Designing a minibinder against ribosome-binding factor A

The target, from a Gammaproteobacteria bacterium: MSREYPRKLRVAAELQRVANELLAHDINDPRLAGVRISAVELSGDLSIARLYFNTLDPDDDPEPIETAFERASGFFRSRLGRAVQLRRVPELSFIQDLGPRRGFELTHLIDELVEDEQSAEDEDRAEEQ

The starting binder: MIEELKEKFEEYVRSNVKNGVLTEKRLAKIGKKAKKKLTDEMMKKINDDDDDDDDDEEDRKAIELYIENMIDMLLWLFRAKKRKRAQ

Predicted complex (target, then binder):
Amino acid sequence: MSREYPRKLRVAAELQRVANELLAHDINDPRLAGVRISAVELSGDLSIARLYFNTLDPDDDPEPIETAFERASGFFRSRLGRAVQLRRVPELSFIQDLGPRRGFELTHLIDELVEDEQSAEDEDRAEEQ
Amino acid sequence: MIEELKEKFEEYVRSNVKNGVLTEKRLAKIGKKAKKKLTDEMMKKINDDDDDDDDDEEDRKAIELYIENMIDMLLWLFRAKKRKRAQ
Repeated sequence: MSREYPRKLRVAAELQRVANELLAHDINDPRLAGVRISAVELSGDLSIARLYFNTLDPDDDPEPIETAFERASGFFRSRLGRAVQLRRVPELSFIQDLGPRRGFELTHLIDELVEDEQSAEDEDRAEEQ
Repeated sequence: MIEELKEKFEEYVRSNVKNGVLTEKRLAKIGKKAKKKLTDEMMKKINDDDDDDDDDEEDRKAIELYIENMIDMLLWLFRAKKRKRAQ
């Protein structure tokens, strides 16, 4: 109930943080270089963890990225299991984050903020010229 | 709760970035303020539903970590998109 929800939140948050540290520092596969985990969903019994990944270019083909994750899955599972100290490490699934239905909408938020700032800067330069 | 937390974080950031030039430092400050405000709000909801206060420290840490992940993701996207446009 309420207590199970904060535990799932903690495990999901720790999985996300450690997975992103591994992607930033320990993974040398170029297919994963521009990839970060944007969300983690846990099954009710914590047997499965869905790690949603985000790319800088949404037009990138996800298949090479998915293949790279599958080949590194044992490495991720081992490191994540140590970090979250669970008796049973969840089985990992890596799924592309496709935005509004599953995702944190930060990508759209950032695009909107950067686009607005760029337009204001362009107008200021044009007026000075 | 997670959906609500995501929505409130996005609303907070959007509301607070309209006043001036957006920099990485300013965005990080906005994220930190969002973390404090939203963690306090979520802790109030948890305590209203739960009579046992023993888990408050663990619950607070979990909420803060989740928001910190959102802050980190926000900053990562901002750096990458600003860098791509500068090139």

The site spans the target's helix around Leu9 to Arg17, its strands near Arg36 and Asn54, and its helix around Leu106 to Glu117. The binder engages these mostly through its third helix. All structures and outcomes here come from prediction, with no affinity measured. Each round mutates the baseline, the best design so far.

1. There is reason to expect that L27F+N69D makes binding much weaker. Binder Asn69 hydrogen-bonds to the target's Ala13 backbone, and aspartate lacks its amide donor. However, the mutant has no reliable pose, so neither mutation can be singled out.

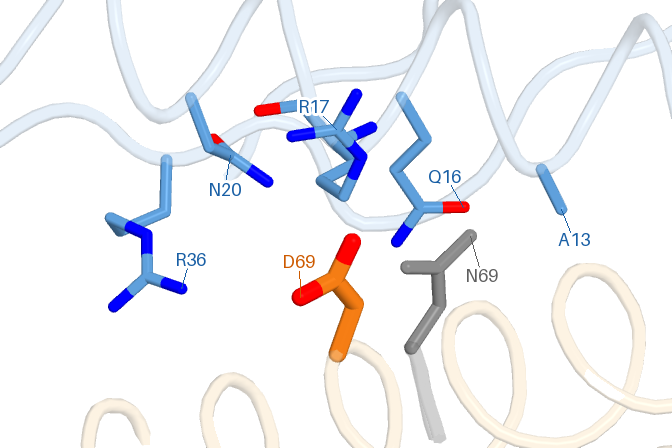
N69D near target Ala13, Gln16 and Arg17, with the old side chain gray, the new orange and target residues blue. These views use one predicted model apiece and draw its polar contacts as dashes; the description keeps to bonds found in a majority of the models.

2. Predicted binding, given W76F+F78I, stays about level. Binder Phe76 keeps target Gly34 and Arg36 but loses Leu56, while Ile78 keeps target Ile110 but loses Val114. Smaller hydrophobic groups seem tolerable here, but the baseline stands.

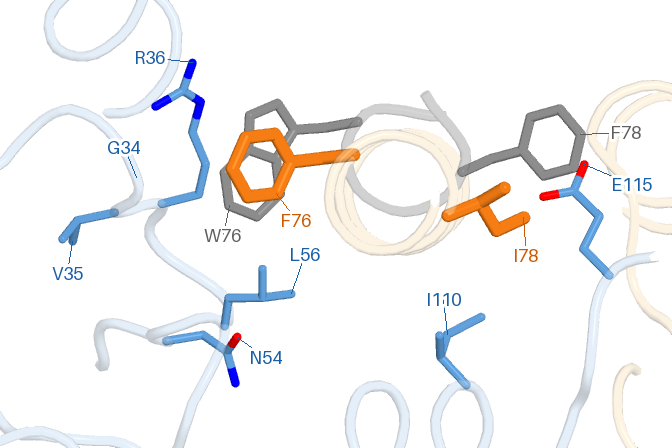
W76F+F78I with target Gly34, Arg36, Leu56 and Ile110.

3. The thing to know about E10F+L65E+W76F is that it greatly weakens the modelled interaction. Binder Phe10 gains target Leu109, and Phe76 retains only Arg36. Binder Leu65, which lay against target Ala13, Glu14 and Arg17, becomes a carboxylate beside Glu14. Repulsion is a plausible cause, though not isolated.

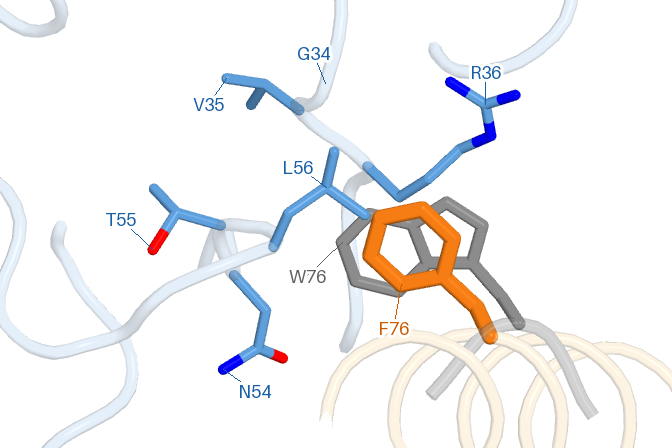
W76F with target Gly34, Arg36 and Leu56.

4. Following K6R+R85Y, the complex shows essentially unchanged predicted binding. Binder Arg6 settles against target Arg102, while Tyr85 keeps target Val114 and hydrogen-bonds to Glu115. These added contacts bring no clear benefit and are not kept.

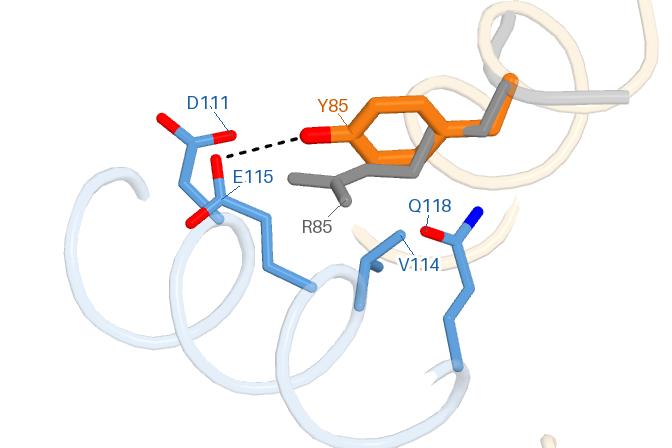
R85Y with target Val114 and Glu115.

5. The L65F+F78Y pair reduces predicted affinity. Binder Phe65 meets the same target residues as leucine did, but Tyr78 loses target Val114 and only grazes Ile110. Its hydroxyl may suit that greasy surface poorly, or Phe65 may be too bulky.

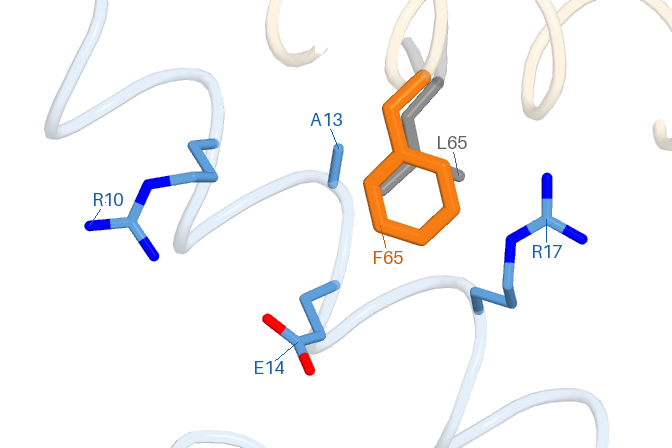
L65F with target Ala13, Glu14 and Arg17.

6. The binder with Y66I+K81R should bind more avidly than the baseline, and replaces it. Binder Ile66 largely gives up tyrosine's contact with target Leu9 and Ala13. Arg81 preserves lysine's salt bridge to target Asp111 and contact with Ile110, adding Val114 and a hydrogen bond to the Leu56 backbone. The branched guanidinium plausibly helps by serving both polar partners, although Ile66 may contribute too.

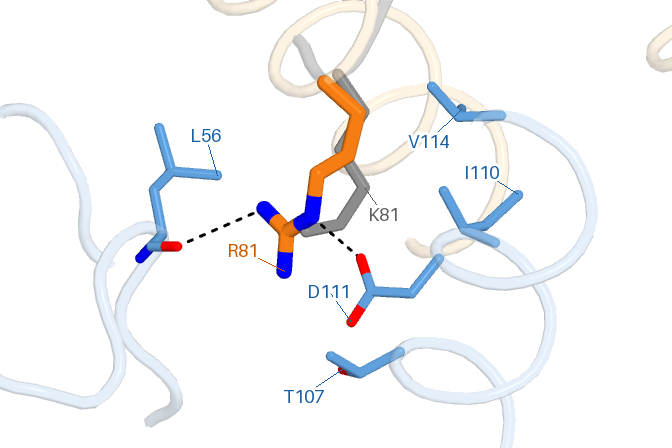
K81R with target Leu56, Ile110, Asp111 and Val114.

7. There is reason to expect that L5I+V17A+K82M makes binding stronger, and all three are carried forward. Binder position 5 has no lasting target contact before or after, and Ala17 still meets target Leu113. Position 82 trades a salt bridge with target Glu117 for methionine against Val114. Hydrophobic contact may be worth more here than an exposed ion pair.

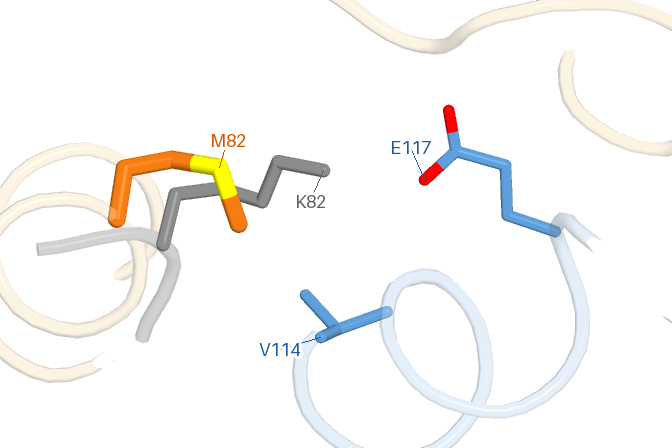
K82M with target Val114 and Glu117.

8. Predicted binding, given E3D+K18T+N19T, stays about level. None of these binder positions holds a persistent contact with the target in either form, which fits the result. The baseline is retained.

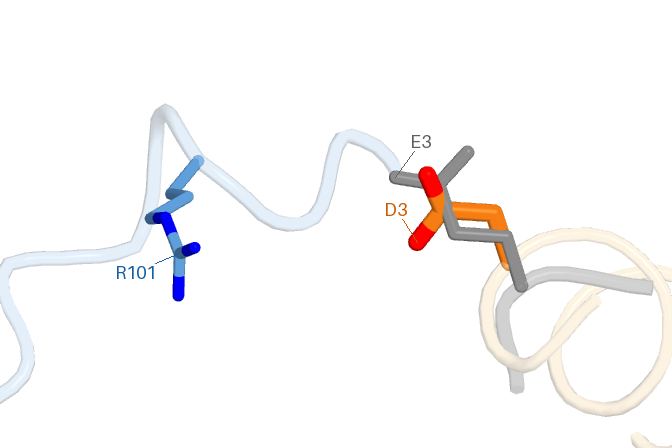
E3D with target Arg101.

9. The thing to know about I2E+A80G is that it strengthens the modelled interaction, giving a new baseline. Binder positions 2 and 80 now only brush target Leu9 and Leu56, respectively. Elsewhere, binder Met70 gains target Leu106, and Arg81's hydrogen bond to the Leu56 backbone shows up again. The mutated residues' own contacts do not explain the gain; a small repositioning might.

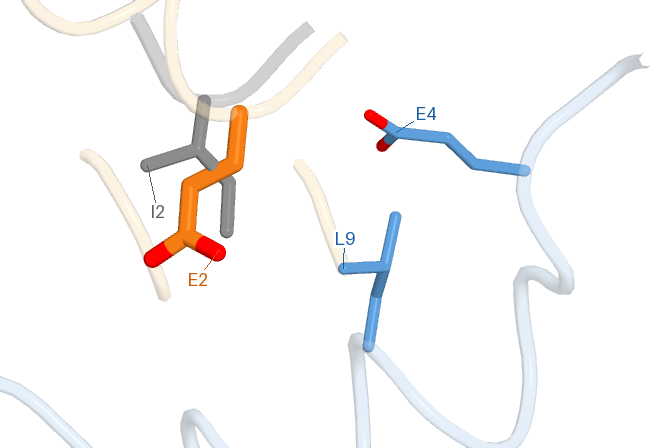
I2E with target Glu4 and Leu9.

10. Following N69W+G80Y, the complex shows severely impaired predicted binding. Binder Trp69 loses the hydrogen bond to target Ala13 and scarcely reaches Gln16, while Tyr80 rests on target Leu56 and Asp57. Binder Glu58, Asp59 and Lys61 lose contacts with the target's first helix, suggesting that added bulk displaces the binder. Both replacements of Asn69 accompany large losses, though neither comes alone.

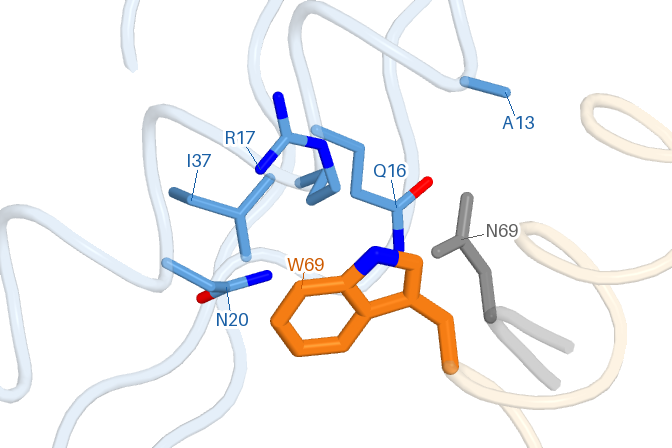
N69W with target Ala13, Gln16 and Arg17.

11. The E10I+D55V pair reduces predicted affinity. Binder Glu10 lay against target Phe104, Leu106 and Leu109, of which isoleucine keeps only Leu106. Val55 loses aspartate's faint contact with target Arg3, and binder Arg14 loses its salt bridge to target Glu112. Either mutation could be behind the rearrangement.

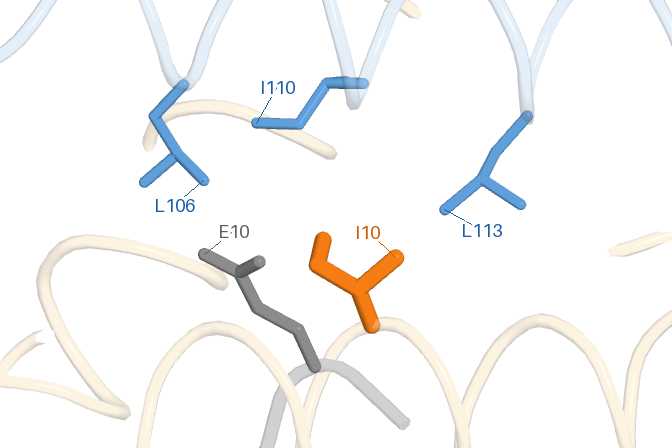
E10I with target Leu106, Ile110 and Leu113, the old binder laid onto the new pose.

12. The binder with D59A+M73F should bind about as avidly as the baseline, which stays. Binder Ala59 forfeits a salt bridge to target Arg3. Phe73 keeps methionine's contacts with target Arg36, Ser38, Asn54 and Leu106 and adds Gly103. The mutations may offset each other, or both may matter little.

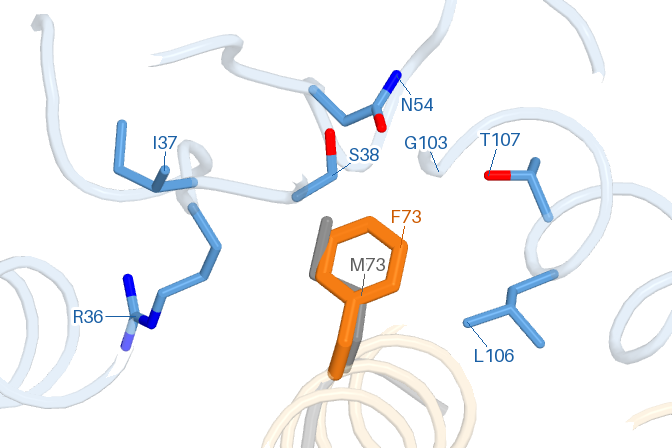
M73F with target Arg36, Ser38, Asn54, Gly103 and Leu106.

13. There is reason to expect that K6L+E10I+L74V makes binding neither stronger nor weaker, so it is not kept. Binder Leu6 packs against target Arg102, Glu105 and Leu106, where lysine made only glancing contacts. Ile10 now meets target Glu105 and Leu109, while Val74 keeps Ile110 and adds Leu106. Isoleucine at position 10 therefore seems tolerable in some company.

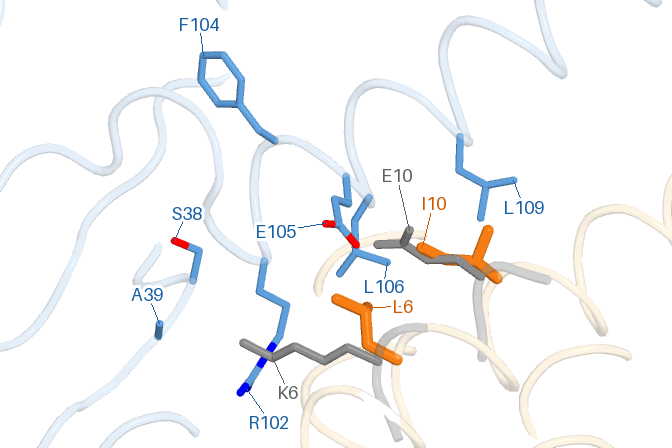
K6L+E10I with target Arg102, Glu105, Leu106 and Leu109.

14. Predicted binding, given E7P+L74N, drops. Binder position 7 stays clear of the target, but proline can distort its helix. Asn74 exchanges target Ile110 for Leu106, placing a polar amide on a hydrophobic surface where valine seemed acceptable. Either effect could account for the loss.

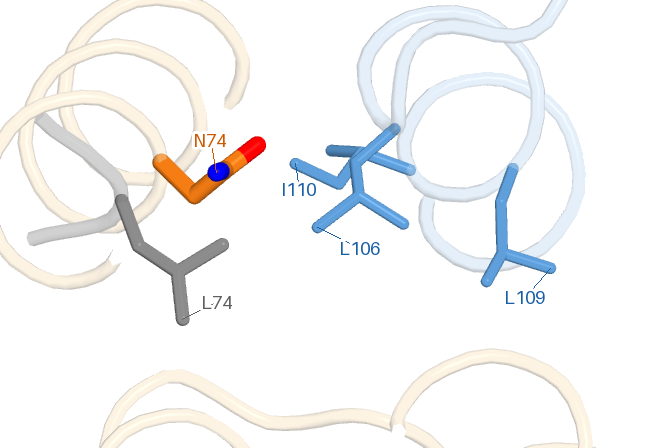
L74N with target Leu106, Leu109 and Ile110.

15. The thing to know about E58L+L77N is that it weakens the modelled interaction. Binder Leu58 loses glutamate's salt bridge to target Arg10 and its contacts with Pro6 and Arg7. Asn77 hydrogen-bonds to target Thr107 but abandons Leu106 and Ile110. The new bond apparently cannot repay the lost charge pairing and hydrophobic burial together.

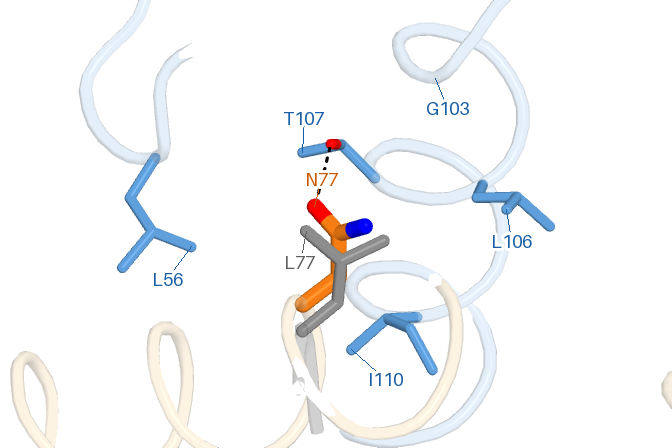
L77N with target Leu106, Thr107 and Ile110.

16. Following M1I+L27F, the complex shows severely impaired predicted binding. Binder Ile1 rests on target Tyr5, where methionine grazed Leu9. Phe27 meets target Ile110 and Leu113, where leucine only grazed Ile110, and binder Met70 loses target Leu106. L27F also features in the large loss of round 1, so the ring may disturb the binder's helix packing, although it is never tested alone.

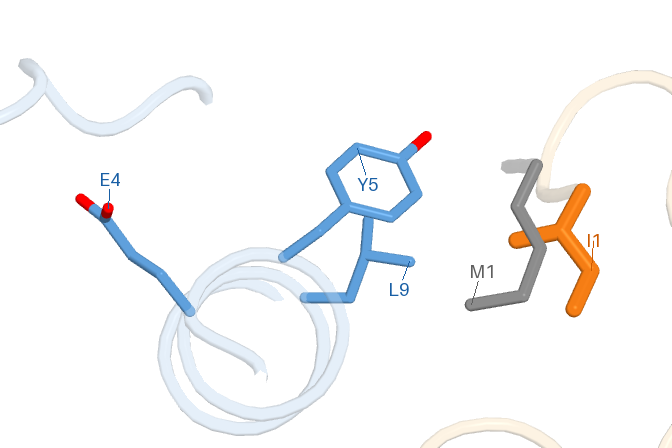
M1I with target Glu4, Tyr5 and Leu9.

The best design comes from round 9. It carries I2E+L5I+V17A+Y66I+A80G+K81R+K82M and has a confidently modelled interface, with far better predicted binding than the start.

Its sequence: MEEEIKEKFEEYVRSNAKNGVLTEKRLAKIGKKAKKKLTDEMMKKINDDDDDDDDDEEDRKAIELIIENMIDMLLWLFRGRMRKRAQ

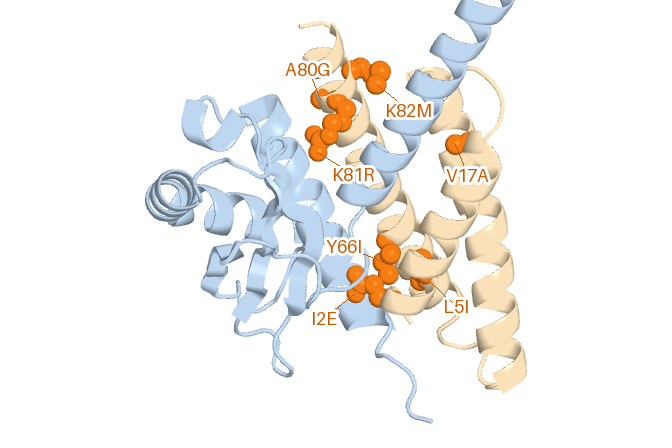
The final complex, with the target pale blue, the binder pale orange and side chains that differ from the start as orange spheres.

The predictions favor hydrophobic cover for the target's Leu106, Leu109, Ile110, Leu113 and Val114, supplied by binder Phe9, Val13, Ala17, Leu22, Met70, Leu74, Leu77, Phe78 and Met82. Against the target's strands, they accept methionine or phenylalanine at binder position 73 and an aromatic ring at 76. The favored polar anchors are binder Asn69 at the target's Ala13 backbone, Arg81 between target Asp111 and the Leu56 backbone, and Glu58 at target Arg10.

They also favor leucine at binder positions 27 and 65 and a small residue at 80. They disfavor an acid beside target Glu14, polar groups at binder positions 74, 77 and 78, replacement of Asn69, and proline within the first helix. Because every round combines mutations, each single-position preference remains an inference.